# Nanobody substitutions against a bacterial IS200-like transposase domain

Target, a bacterial transposase IS200-like domain-containing protein (possibly one domain of it): MNCDAPFSEPGRKNPSSGAHIQLGRPNFFLLTVNTEHREPWLADTTVQQLLHQTWQETIAWLVGDYLIMPDHLHLFCAPRDLAFTIEQWITYWKREFGRNHGRAEWRFQSRGWHHRLREDKDYSDKWLYVQENPLRKNLVTRIEDWPYKGRVHDIRW

Starting binder, a 120-residue nanobody (VHH): QVQLQESGGGLVQAGGSLRLSCAASGSTISTNKMGWYRQAPGKQRELVAAILSSGLTIYANSVKGRFTISRDNAANTVYLQMNSLKPEDTAVYYCNVRVRRGALETEDYWGQGTQVTVSS

Structure prediction before any mutation:
Amino acid sequence: MNCDAPFSEPGRKNPSSGAHIQLGRPNFFLLTVNTEHREPWLADTTVQQLLHQTWQETIAWLVGDYLIMPDHLHLFCAPRDLAFTIEQWITYWKREFGRNHGRAEWRFQSRGWHHRLREDKDYSDKWLYVQENPLRKNLVTRIEDWPYKGRVHDIRW
Amino acid sequence: QVQLQESGGGLVQAGGSLRLSCAASGSTISTNKMGWYRQAPGKQRELVAAILSSGLTIYANSVKGRFTISRDNAANTVYLQMNSLKPEDTAVYYCNVRVRRGALETEDYWGQGTQVTVSS
């Protein structure tokens, strides 16, 4: 599935303040996580609400913009506490999500894909590409018609 | 230390109702995830219902539409209203609170459990 491939276009933007920003450089990641066996249970209002709440409650890493497809999701994230790796944080929120719903069928694959973003324009370009995913999959005819997206924190540089 | 005390269990006929209560001390329930779990003999403890700090409620499929979790922050108490009870609901019901202990670390506290028995 080519929706996970990163764009690489440089850009310029005034730096923002915050714990997730290293001095003079953004420290953002694009994460893709798939459902076990690509089962299409993610695109659901209850699932979205639970994921959003789970991401709001984690404090080691911050989630920014996200989009949920039926069998995978994309999210932008940044570390708040550099003592914790992205892998530790992913393991943590997958576990908490599972503990919050108790449904055996709502399982993620154990692995995911993540890519560090080098520049602020990279975030904007990749977010646009991610938002077009439901169009490319013929699930909607306009970006704004896809409801399973949101923002937990404003982490953009 | 967090302590949880369940009450409200008992014997009830199929189709009947019970209301479980869980009084908490040593922690404020409004800022924590609270849940009800149950364990039937020979089975693993399973989630029945949870209420998150945001107020979002989650239910196991087997109880959705029949059970309602709620909380009273002033009384520091969480409730489980169980309607249309079935023999399959027979179990020990446990109250749980999940407390953050670190950035990627939580700790569960459990009550002693209250028996619910549903006769046919």

The site was mostly helical. It included target residues T46, Q49, L50, Q53, Q56 and E57, the loop residues T58, I59, A60 and F84, and another helical stretch bearing Q88, W89, Y92, R95, E96, R99 and N100. The nanobody's CDR2 lay along the target's Q49–E57 segment, while CDR3 reached from I59 and F84 across to N100. Numbering is sequential along each chain and follows no antibody scheme.

All structures and binding outcomes here were computed, not measured. Each variant was built on, and compared with, the best design up to that point, called the current lead.

## K33T

Binder K33, in CDR1, lay against target N100 and hydrogen-bonded to it. Changing it to threonine was predicted to be deleterious. T33 only grazed N100, probably because its short side chain could not span the gap that lysine had crossed.

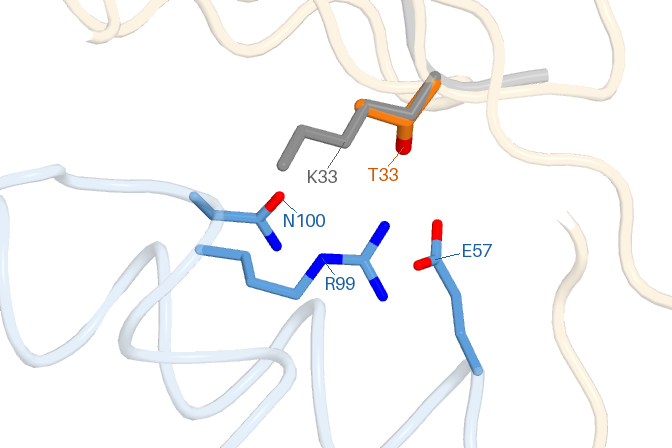
Binder K33T near target E57, R99 and N100, with the old side chain gray, the new one orange and target residues blue. Here and below, any dashes link polar atoms that lie close in one sampled model; the text goes by what most predictions agree on, which may be fewer bonds.

## A103T

Binder A103, in CDR3, sat against the hydrophobic target residues I59 and F84. The threonine variant was predicted to bind worse. T103 kept F84 but traded I59 for A60, and neighboring binder L104 lost contact with target W89. A branched, partly polar side chain may have nudged the loop out of a close fit.

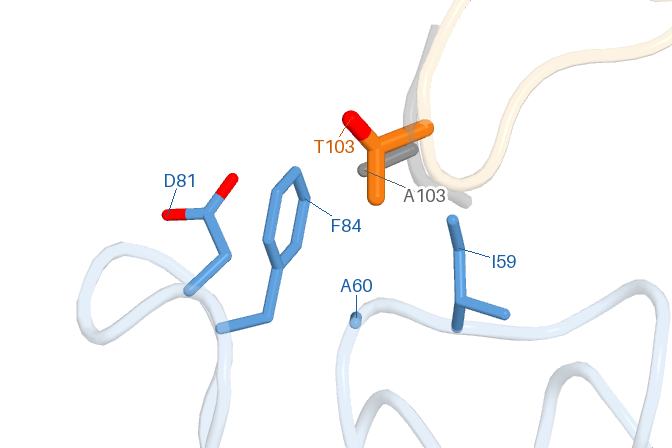
Binder A103T with target I59, A60, D81 and F84.

## L52S and R98W

Binder L52, in CDR2, rested on target Q53. Binder R98, in CDR3, formed a salt bridge with target E96, hydrogen-bonded to N100 and lay along R99 despite their like charges. Serine at 52 with tryptophan at 98 was predicted to destabilize the complex severely. No reliable binding arrangement emerged. Removing the charge that paired with E96 was a plausible cause, but the two substitutions could not be separated here.

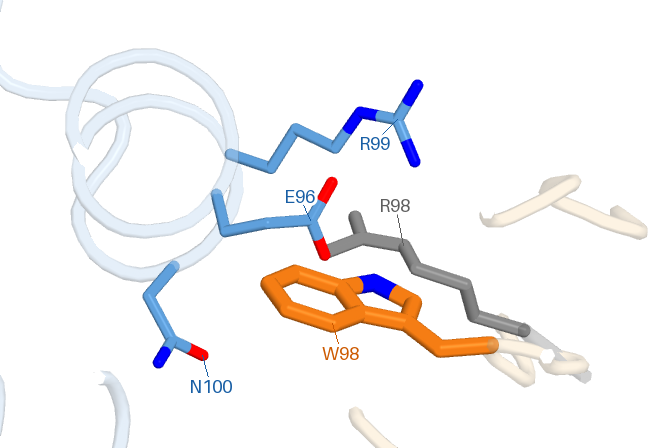
Binder R98W with target E96, R99 and N100.

## Y59Q

Binder Y59, in CDR2, made only glancing contact with target R103. Glutamine in its place was predicted to be neutral and was not retained. Q59 was just as peripheral, which probably explained the indifference, although nearby CDR2 residues picked up some packing.

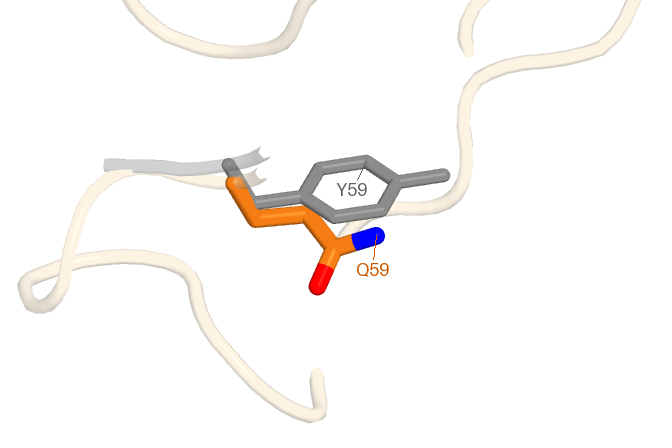
Binder Y59Q, with no target residue close enough to be drawn.

## A103G

This substitution removed the methyl group that binder A103 placed against target I59 and F84. The variant was expected to be a far weaker binder, and the model could not place it on the target with confidence. Glycine presumably gave up hydrophobic contact while making CDR3 more flexible.

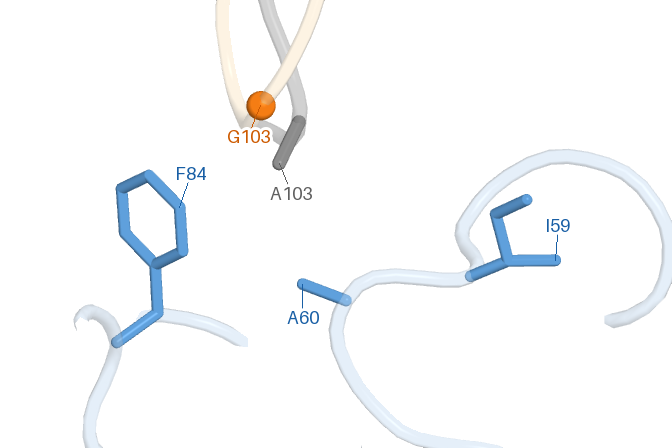
Binder A103G with target I59, A60 and F84.

## S53G and E105Y

Binder S53, in CDR2, hydrogen-bonded to target Q53 and E57, whereas binder E105, in CDR3, only brushed target Y92. Replacing them with glycine and tyrosine, respectively, was predicted to be strongly deleterious. The complex had no dependable geometry to inspect. Loss of the serine hydroxyl could account for this, but so could the added bulk in CDR3.

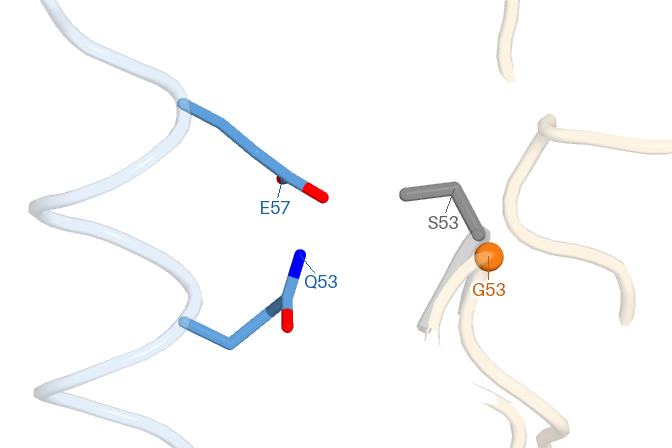
Binder S53G with target Q53 and E57.

## I58L and R100K

Binder I58, in CDR2, contacted target L50 and H101, and binder R100, in CDR3, donated a hydrogen bond to the backbone of target E57. With leucine at 58 and lysine at 100, the nanobody was predicted to bind worse. Both new residues kept those interactions, though binder A103 slipped off target I59. The contacts gave no clear explanation and implicated neither substitution in particular.

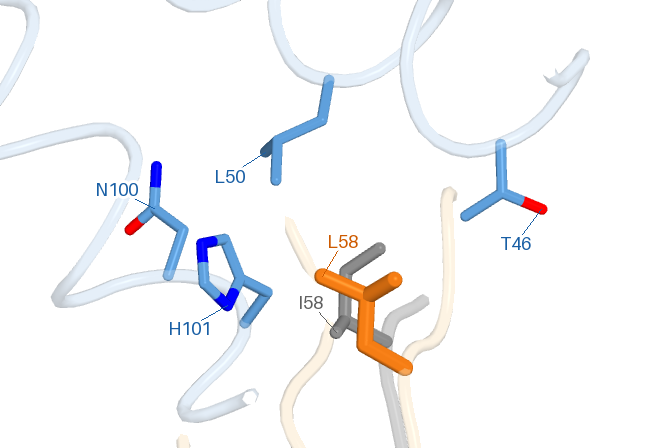
Binder I58L with target T46, L50, N100 and H101.

## R100I

Here binder R100, the partner of the target's E57 backbone, was changed alone to isoleucine. The substitution was predicted to destabilize the complex. I100 scarcely reached E57, and CDR3 also lost packing between binder A103 and target I59 and between binder T106 and target Y92. Isoleucine has no side-chain donor, so the missing hydrogen bond may have loosened the loop.

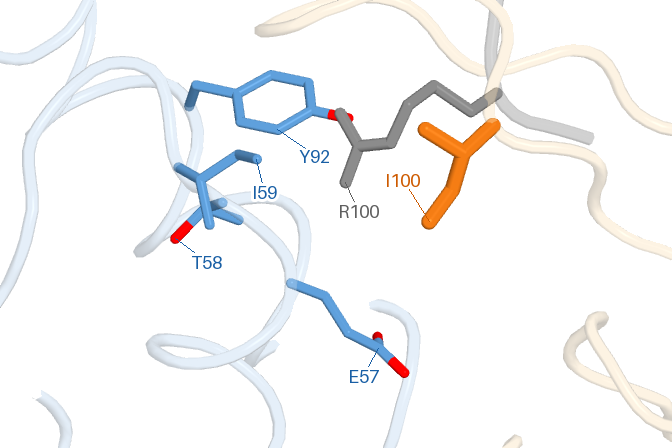
Binder R100I with target E57, T58, I59 and Y92.

## R98Y

Tyrosine replaced binder R98, which had engaged target E96, R99 and N100. This variant was predicted to bind much worse, and no trustworthy bound structure was obtained. Like the earlier tryptophan, tyrosine could not form the salt bridge to E96. That pairing apparently mattered more than any repulsion from target R99.

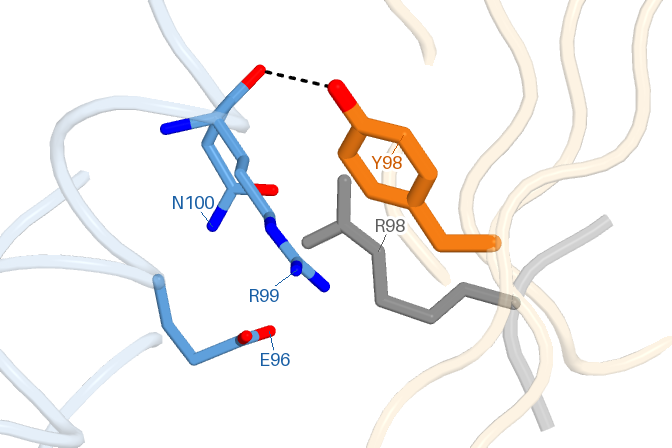
Binder R98Y with target E96, R99 and N100.

## L52F

Binder L52, whose packing partner was target Q53, was changed to phenylalanine. The substitution was predicted to be beneficial, and the variant became the current lead. F52 kept Q53 and also reached target L50 and N100. Elsewhere, binder framework residue Y37 gained a hydrogen bond to the backbone of target R99, and binder T106 settled against target E96. The broad ring likely filled space between the target's helices that leucine had left open.

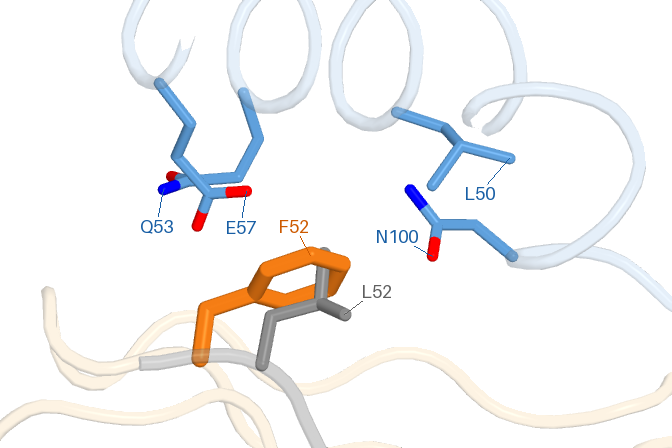
Binder L52F with target L50, Q53, E57 and N100.

## R100S

In the L52F lead, binder R100 hydrogen-bonded to target Y92 as well as the E57 backbone, and it leaned on I59. Serine at this position was predicted to be highly deleterious. S100 made no lasting contact with the target, and binder T106 came away from target Y92. Together with the isoleucine result, this suggested that the position needed both length and hydrogen-bond donors.

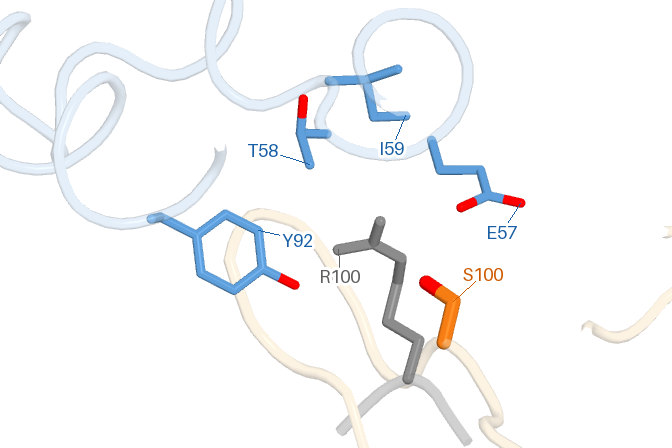
Binder R100S with target E57, T58, I59 and Y92.

## L104M

Binder L104, in CDR3, nestled among target A60, F84, Q88, W89 and Y92. The methionine variant was predicted to bind about as well as the current lead, which stayed in place. M104 met the same residues, although binder Y37 and R100 each lost some contact. This largely hydrophobic pocket seemed to accept either nonpolar side chain, the two being similar in size.

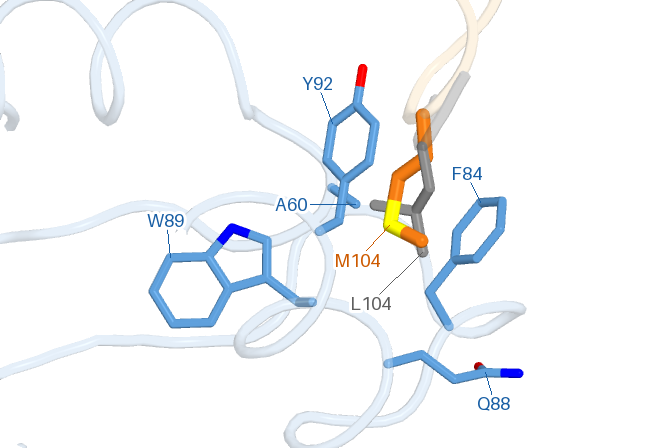
Binder L104M with target A60, F84, Q88, W89 and Y92.

## K33R and L56G

In the current lead, binder K33 only skimmed target R99 and N100, while binder L56, in CDR2, lay against target Q49 and Q53. With arginine at 33 and glycine at 56, the variant was expected to be a stronger binder. It became the current lead, carrying both substitutions along with L52F.

R33 hydrogen-bonded to target N100, and G56 kept only faint contact with Q53. Binder S53 gained side-chain and backbone hydrogen bonds to target E57, and binder framework residue N61 gained one to target T46. Arginine's reach may have helped, or removing the leucine may have let CDR2 settle closer; neither substitution was tested alone.

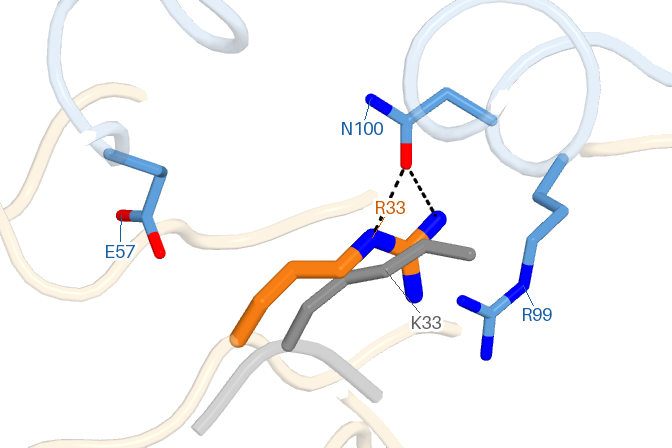
Binder K33R with target E57, R99 and N100.

## I58Y and A103L

Binder I58 now contacted target Q49, L50 and Q53, and binder A103 still sat against target I59 and F84. Enlarging them to tyrosine and leucine, respectively, was predicted to destabilize the complex greatly. Y58 touched target T46 and L50, while L103 added target A60 and D81 to alanine's partners. Binder Y37 and R98 lost hydrogen bonds to the target backbone, and binder R100 left target I59. Either larger side chain might have displaced the nanobody.

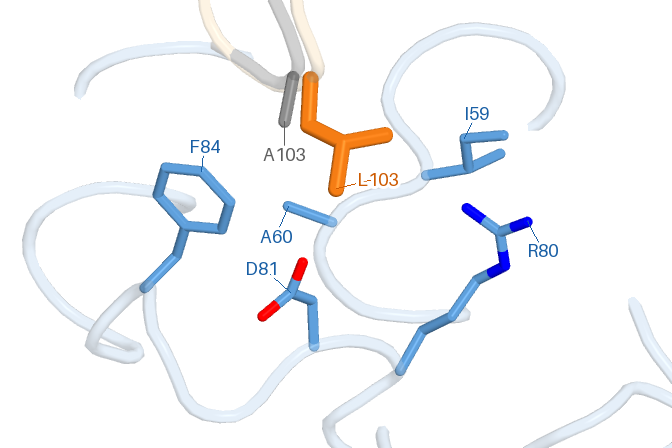
Binder A103L, from the variant also carrying I58Y, with target I59, A60, R80, D81 and F84.

## A103L

Leucine alone was next substituted for binder A103, beside target I59 and F84. The variant was expected to be a much weaker binder. L103 contacted target A60, D81 and F84 but not I59, and binder L104 lost both its packing against target W89 and its backbone hydrogen bond to R95. Leucine was probably too large to let CDR3 seat properly. It could account for the preceding result by itself, leaving the effect of I58Y unknown.

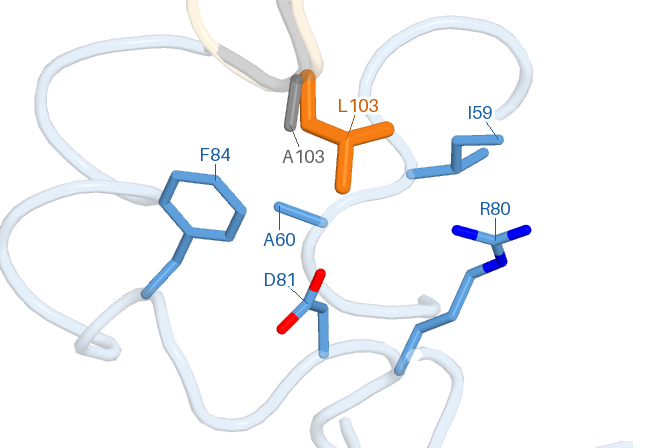
Binder A103L with target I59, A60, R80, D81 and F84.

## I29V and A103L

Binder I29, in CDR1, had no persistent contact with the target. It was changed to valine while binder A103, against target I59 and F84, again became leucine. The combination was predicted to bind far worse. V29 also stayed clear of the target, and L103 touched I59, A60, D81 and F84. Hydrogen bonds from binder Y37 and L104 disappeared. Crowding at 103 remained the likeliest cause, with no sign that valine offset it.

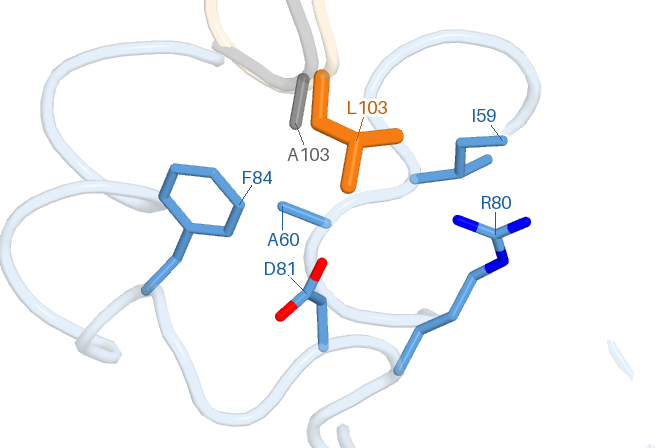
Binder A103L, from the variant also carrying I29V, with target I59, A60, R80, D81 and F84.

## D108V

Binder D108, in CDR3, formed a salt bridge with target R99. Replacing it with valine was predicted to be deleterious. V108 hardly touched R99, and although binder T106 gained hydrogen bonds to target Y92 and R99, binder S53 and N61 lost theirs to target E57 and T46. A nonpolar side chain probably could not make up for the lost charge pairing.

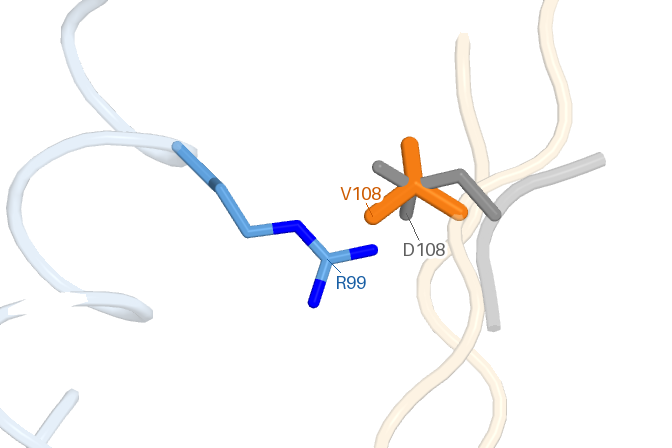
Binder D108V with target R99.

## The resulting design

The best design overall carried K33R, L52F and L56G. It was predicted to bind better than the starting nanobody, with moderate confidence in the modelled interface.

Final sequence: QVQLQESGGGLVQAGGSLRLSCAASGSTISTNRMGWYRQAPGKQRELVAAIFSSGGTIYANSVKGRFTISRDNAANTVYLQMNSLKPEDTAVYYCNVRVRRGALETEDYWGQGTQVTVSS

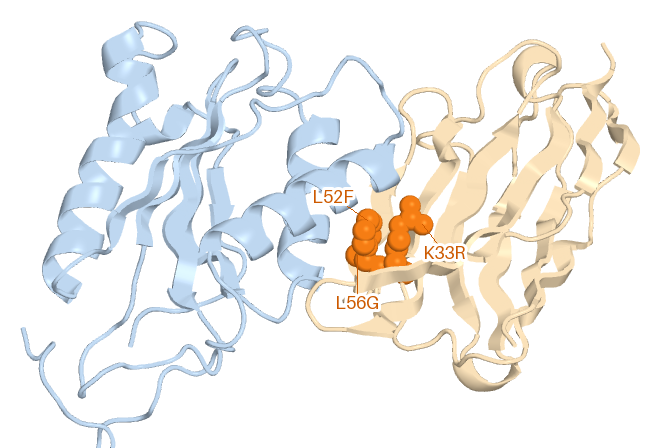
The whole final complex, with the target pale blue, the binder pale orange and the side chains that differ from the start as orange spheres.

## What the target wants from a binder

The predictions favored a CDR3 that combined close hydrophobic fit with matched charges. Against target I59 and F84, binder position 103 did best as alanine; glycine, threonine and leucine were all predicted to weaken binding. Position 104 took leucine or methionine in the pocket around target F84, W89 and Y92. Binder R98 and D108 complemented target E96 and R99, while binder R100 reached the target's E57 backbone and Y92. The predictions argued against aromatics at 98, short or nonpolar side chains at 100, and removing the acid at 108.

Outside CDR3, they favored phenylalanine at binder position 52, which ended up against target Q53 and E57, and a long hydrogen-bond donor at 33 facing target N100. Arginine at 33 and glycine at 56 were supported only as a pair. Binder S53 and I58 appeared worth keeping for their contacts with target E57 and L50, though neither was changed alone, whereas peripheral binder position 59 tolerated glutamine.